Client: What surface does this minibinder cover on its target, an acyl-CoA thioesterase from Prolixibacteraceae?

The target sequence is: MKNEHIIPVQIRFNDIDLMGHVYNAKYQEFFDLARIKYFEEVLGNLISWTHKGLIIASVKTDYLQSTFLEDKIEVVSHVSSLGEKSLAMTQKVFKNGQTEPVAIGKTIMVCFDMKKRISEVIPQEWREKLIDYEPDLNINQSVRKL

The starting binder is: GEEMYEEEIKEAIKVVKKAAKRYKVKDLNKFMIDTVDAAAGFFGLLDNPDFLRELIKLLEKEGLTKAAKVFKARLKKVQ

Backbone model:
């Protein structure tokens, strides 16, 4: 059994469209919350946004099943790939204890210095914490070192 | 054969450019290279010559010649 970061999320009346479905845009909010909590737990200092942090460079979301007000949902988050200056996170939304996800999000984040406005190498201690937490992590060599 | 990646790469480049604008990235070529590192590793695509050829073509079309040069070097090694 692998480590899994799981965050329960409550669906609210304002999340539901006129057809009774959770708005697709609301899944991004679920992913954002879970992602913040993931890095707070694993890295402890990801919210240091004033100088250095991880910024979102790309997001792709697949919506597989509808969800409704009564559904109990959880977001499962993993860092799935680790490069020198970037990482990929896979997040899945599950409802009501189902084994199949209702949505899958894939997010590319880049370690970025907000003051210099450049991408930077992920600090070694962050890398070590991510590798320790994620047993299935795919570690990439930088294209520049080829 | 590179047509199978064209639309995905076009969309990815657009999304990365939008993020770069939001964060006022000083070097778009560098940011593109660094972003692709994790994305390509996730899908195993940095060893796929068809992907690399299409990526290079579309990066050049967008004027991202420095980024294209990096992936040309990668393509040379995997061929």

Consultant: It covers several strands and neighboring loops, where hydrophobic side chains lie among serines and positive charges. Every structure and outcome here is computed for a predicted interface, and none is measured.

Client: What about valine in place of Ile33, in the binder's second helix?

Consultant: Ile33 rests against the target's Arg144. Predicted binding is essentially unchanged, so the start remains the running best. Valine only grazes target Val143 and Arg144, suggesting that this packing matters little.

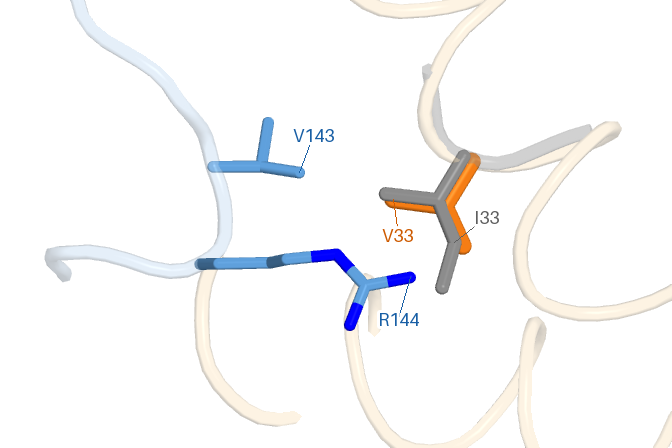
Valine (orange) in place of binder Ile33 (gray), with target Val143 and Arg144 in blue. Each close-up shows one of several predicted models, with close polar atoms joined by dashes; only those that persist from model to model count as bonds in the text.

Client: And aspartate in place of Val15?

Consultant: Val15, in the first helix, lies against target Ser58. The substitution is computed to be favorable and is carried forward. Aspartate keeps that contact and hydrogen bonds to Ser58 and the target's Val59 backbone, so it probably suits this polar spot better.

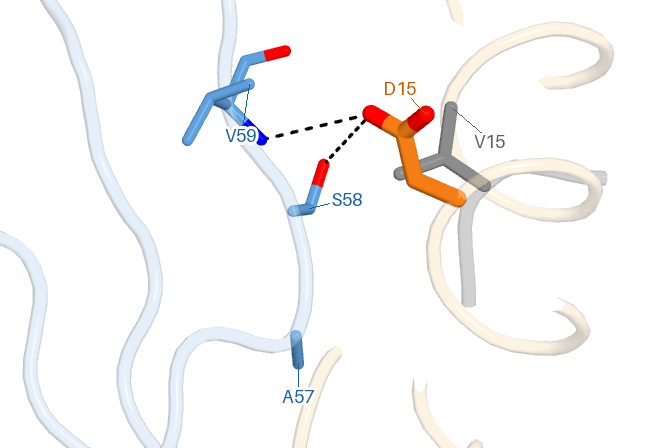
Aspartate in place of Val15, beside target Ala57, Ser58 and Val59.

Client: Valine in place of Ile33, together with serine in place of Asp34?

Consultant: Ile33 touches target Arg144, while Asp34 touches target Lys85 and hydrogen bonds to Ser119 and, through its own backbone, Ser86. The pair is predicted to diminish binding greatly and is dropped. No reliable binding geometry emerges. Since valine alone makes little difference, serine is the likelier cause.

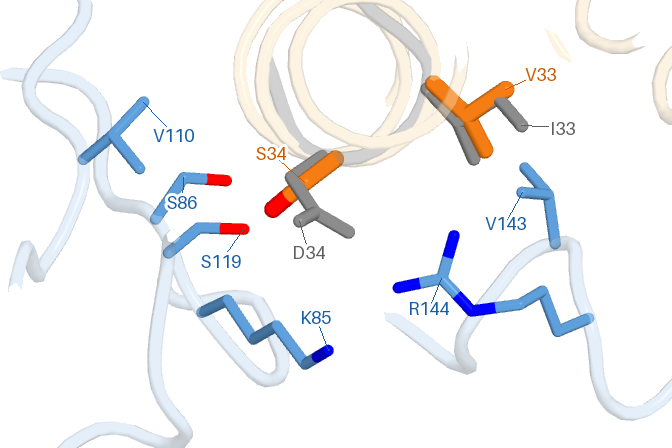
Serine at 34 and valine at 33, overlaid on the earlier pose, near target Lys85, Ser119 and Arg144.

Client: How about glutamate in place of Phe42?

Consultant: This second-helix ring sits on target Ser80, Ser81 and Ala88. Glutamate is predicted to boost binding and joins the running best. It hydrogen bonds to Ser80 and forms a salt bridge with target Lys106, apparently using polar partners that the ring cannot satisfy.

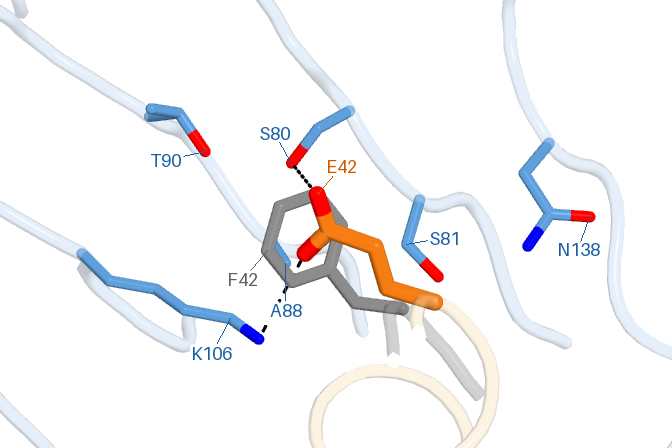
Glutamate in place of Phe42, among target Ser80, Ser81, Ala88 and Lys106.

Client: Glutamine in place of Ala38?

Consultant: Ala38, a turn earlier, nestles against target Ser86 and Leu87, its backbone bonding to Ser81 and Ser86. The variant is computed to be unfavorable, so alanine stays. Glutamine hydrogen bonds to both serines and the target's Gly83 backbone, but binder Asp15, Asp34 and Asp37 lose hydrogen bonds. Fitting the longer side chain may cost more than the new contacts return.

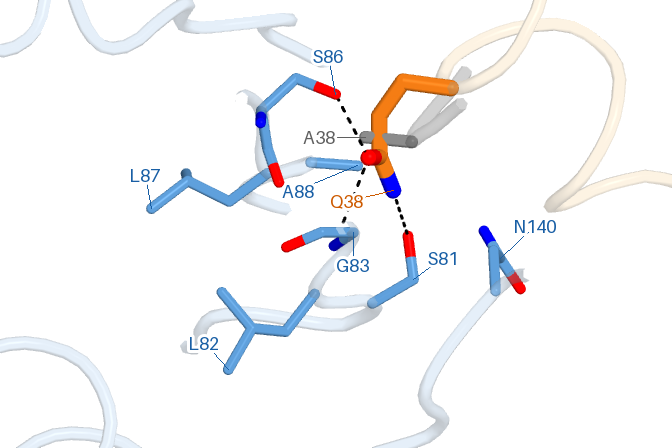
Glutamine in place of Ala38, near target Ser81, Gly83, Ser86 and Leu87.

Client: What does methionine in place of Lys24 do?

Consultant: This loop lysine only brushes target Arg117. Predicted binding holds steady, and lysine is retained. Methionine is equally peripheral, which may be why removing the charge matters little.

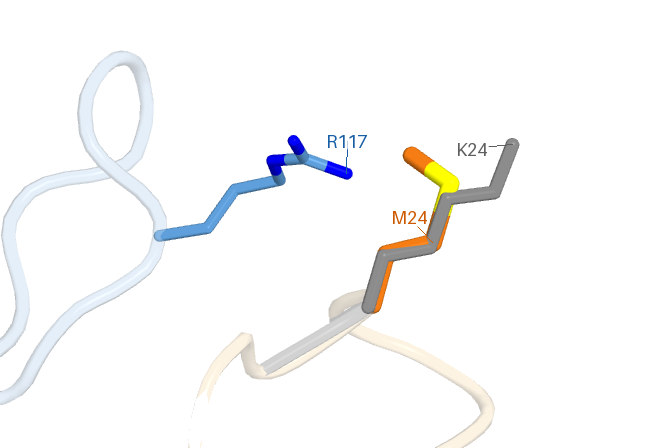
Methionine in place of Lys24, beside target Arg117.

Client: And glutamine in place of Asp34?

Consultant: In the running best, Asp34 forms salt bridges with target Lys85 and Arg144 and hydrogen bonds to Ser119. Glutamine is computed to be strongly unfavorable and is set aside. The binder cannot be placed with any certainty, perhaps because glutamine gives up the charge pairing while adding polar bulk.

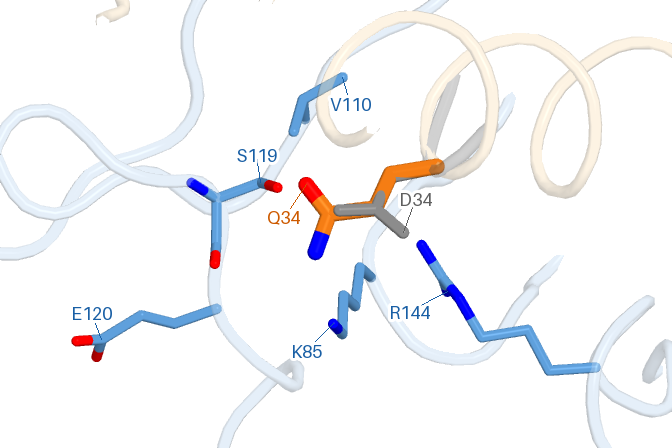
Glutamine in place of Asp34, overlaid on the earlier pose, near target Lys85, Ser119 and Arg144.

Client: Aspartate in place of Lys26?

Consultant: This loop lysine lies against target Arg117 despite their like charges, and their backbones hydrogen bond. The substitution is predicted to diminish binding, so lysine stays. Aspartate keeps the backbone bond but loses the packing, and binder Ile33 parts from target Arg144. The long side chain's contact may outweigh the repulsion.

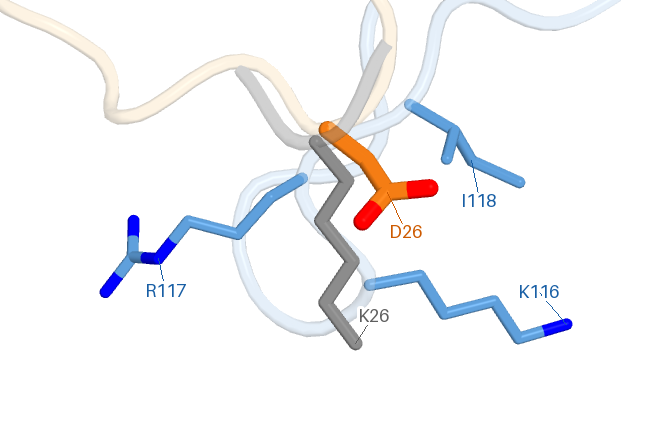
Aspartate in place of Lys26, beside target Lys116, Arg117 and Ile118.

Client: What about glutamate in place of Lys26, plus alanine in place of Glu42?

Consultant: Lys26 leans on target Arg117, and Glu42 engages target Ser80 and Lys106. Together the substitutions are computed to be unfavorable, and neither is kept. Glu26 retains the backbone bond and touches target Arg117 and Ile118, whereas Ala42 loses the hydrogen bond and salt bridge. That loss is a plausible cause, though neither change is isolated.

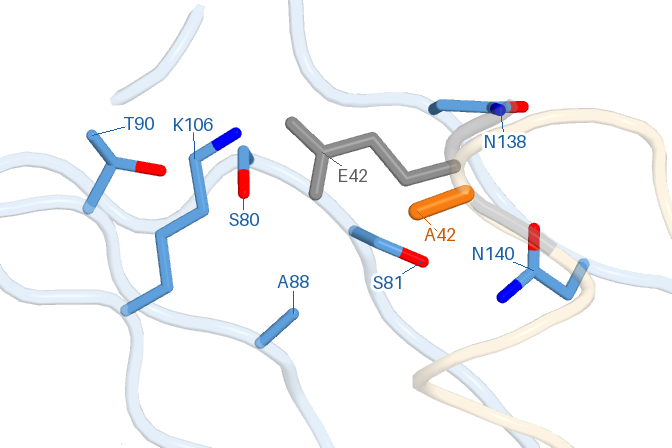
Alanine in place of Glu42, near target Ser80, Ser81 and Lys106.

Client: Alanine in place of Asp34?

Consultant: Asp34 still pairs with target Lys85 and Arg144 and bonds to Ser119. Alanine is predicted to boost binding, giving a new running best. It loses those interactions, keeps its backbone bond to target Ser86 and settles against Val110. This site may accept either a compact hydrophobic group or a charge-paired acid, and serine and glutamine offer neither.

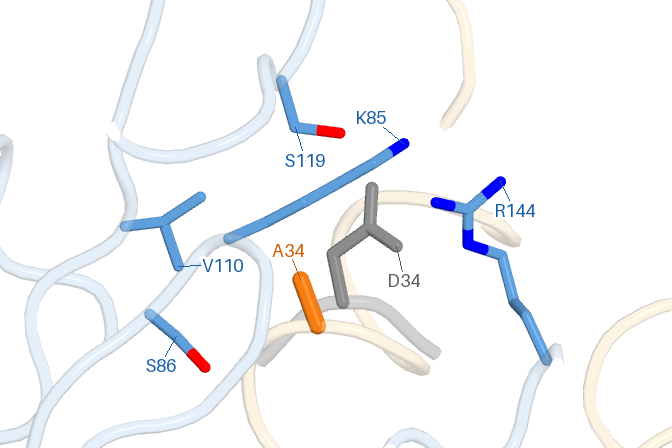
Alanine in place of Asp34, among target Lys85, Ser86, Val110 and Arg144.

Client: How does glutamate in place of Asp15 fare?

Consultant: Asp15 now simply rests on target Ser58. The change is predicted to diminish binding sharply, so aspartate remains. Glutamate touches target Ile56 instead, and the binder sits differently. With the charge unchanged, the extra length is the likely problem.

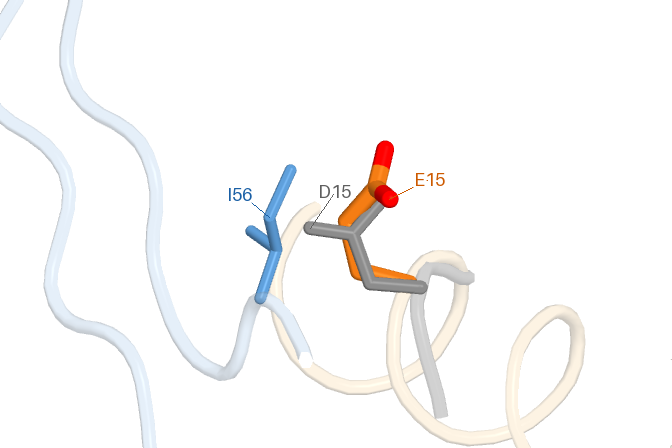
Glutamate in place of Asp15, near target Ile56, with the old binder overlaid on the new pose.

Client: Aspartate in place of Lys30, with tyrosine in place of Phe43?

Consultant: Both are in the second helix, where Lys30 skims target Ser119 and Phe43 hardly reaches target Lys106. This variant is computed to be favorable, and both substitutions are carried forward. Asp30 forms salt bridges with target Lys85 and Arg144, the former partners of Asp34, while Tyr43 lies against Lys106 and hydrogen bonds to it. Either or both could explain the gain.

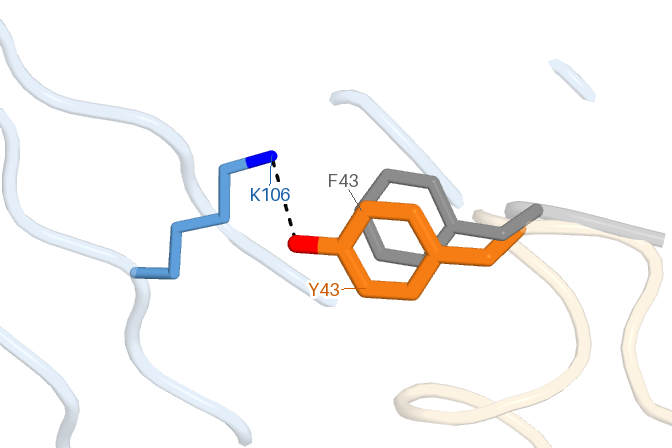
Tyrosine in place of Phe43, beside target Lys106.

Client: And glutamate in place of Ala73?

Consultant: Ala73, in the fourth helix, has only glancing contact with target Leu146. The computed effect is neutral, so alanine stays. Glutamate finds no lasting partner, probably because it lies at the fringe of the interface.

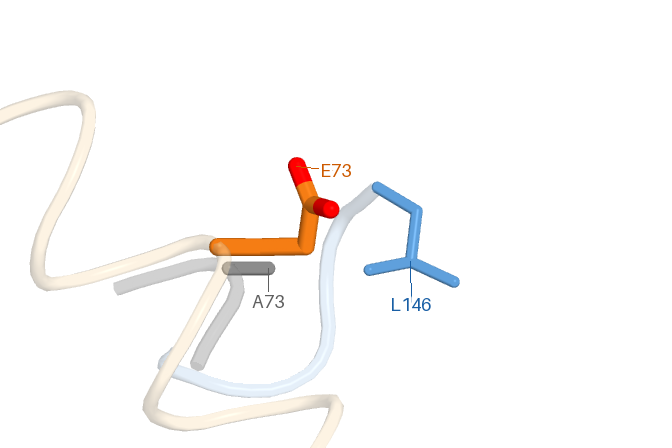
Glutamate in place of Ala73, near target Leu146.

Client: Aspartate in place of Ala38?

Consultant: Ala38 touches target Ser86 and Leu87, its backbone bonding to Ser81. Predicted binding is about level, and the running best stands. Aspartate hydrogen bonds to target Ser81, Ser86, Asn140 and the Gly83 backbone, while binder Tyr23 loses contact with target Met114. As with glutamine, the cost of accommodating a larger polar group may offset the new bonds.

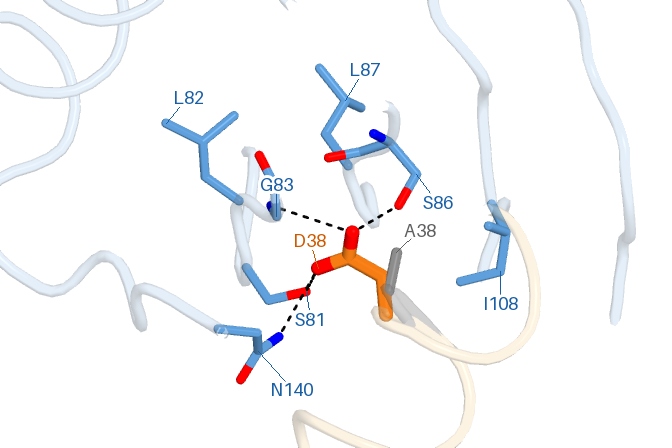
Aspartate in place of Ala38, among target Ser81, Gly83, Ser86 and Asn140.

Client: What about valine in place of Thr35?

Consultant: Thr35, in the second helix, meets target Ala57 and Ile108. The substitution is computed to be neutral and is not adopted. Valine keeps only the Ile108 contact, but its similar branched shape seems sufficient.

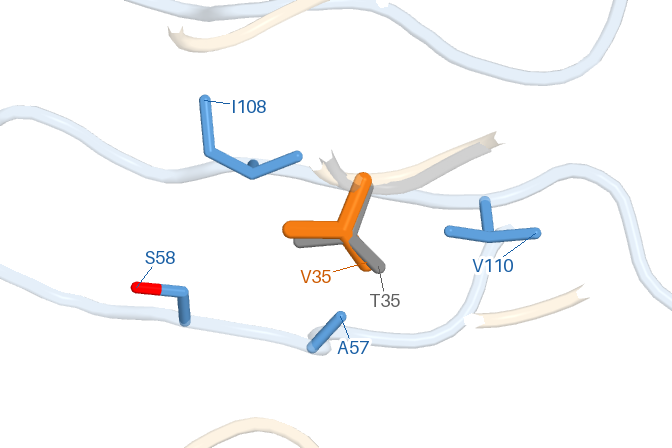
Valine in place of Thr35, near target Ala57 and Ile108.

Client: Tryptophan in place of Tyr23?

Consultant: Tyr23, in the first helix, covers target Ile55, Phe112 and Met114. Little change in binding is predicted, so tyrosine remains. Tryptophan covers the same residues, suggesting that either ring serves this hydrophobic patch.

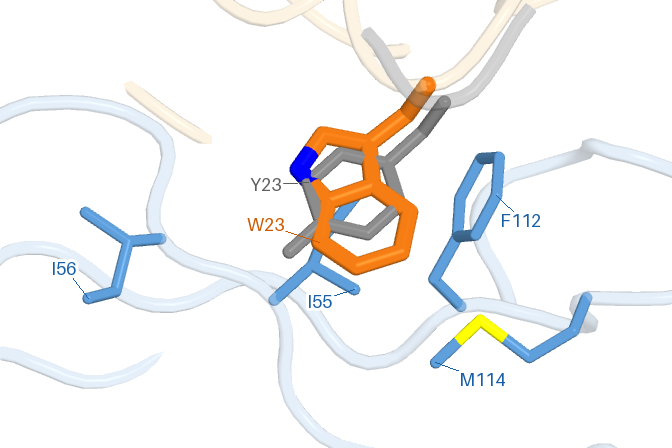
Tryptophan in place of Tyr23, beside target Ile55, Phe112 and Met114.

Client: And leucine in place of Ala19?

Consultant: Ala19, also in the first helix, sits against target Ala57. Leucine is computed to be highly unfavorable and is dropped. It reaches target Ile56 as well, but binder Asp15 loses contact with target Ser58. The added bulk may prop the helix away from the strand.

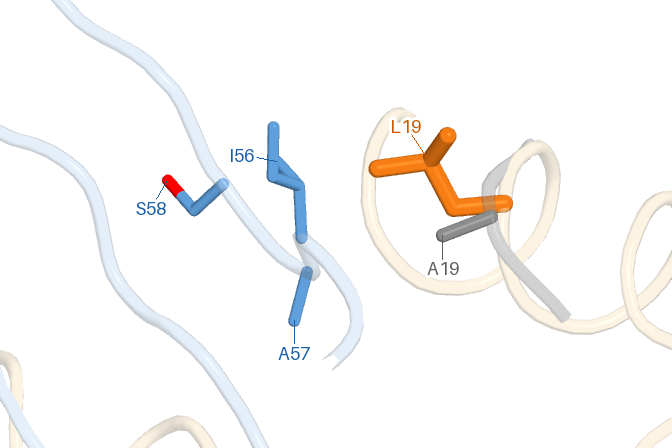
Leucine in place of Ala19, beside target Ile56, Ala57 and Ser58.

Client: Which design is best overall?

Consultant: The one carrying Asp15, Asp30, Ala34, Glu42 and Tyr43. It is predicted to bind far better than the start, with a confidently modelled interface.

Its sequence is: GEEMYEEEIKEAIKDVKKAAKRYKVKDLNDFMIATVDAAAGEYGLLDNPDFLRELIKLLEKEGLTKAAKVFKARLKKVQ

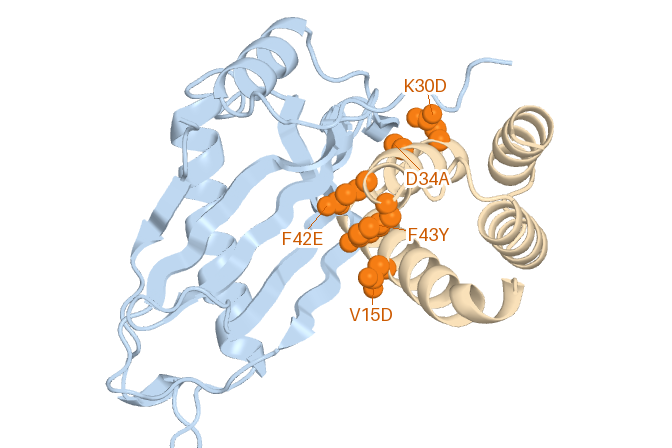
The final complex, with the target pale blue, the binder pale orange and side chains that differ from the start as orange spheres.

Client: So what does this target want from a binder?

Consultant: The predictions favor a close-fitting hydrophobic center. Binder Tyr23 and Phe31 cover the patch around target Ile55, although Phe31 is never varied, and tryptophan serves equally at 23. Alanine suits binder positions 19, 34 and 38, and a small branched residue suits 35.

Around that center, they favor polar partners: a short acid at 15 facing target Ser58, and glutamate at 42 for target Ser80 and Lys106. Binder Asp30 and Tyr43, supported only as a pair, engage the target's positive charges. They disfavor leucine at 19, glutamate at 15, glutamine at 34 or 38, aspartate at 26, and probably serine at 34. An added hydrogen bond or opposite charge appears to help only where the side chain also fits.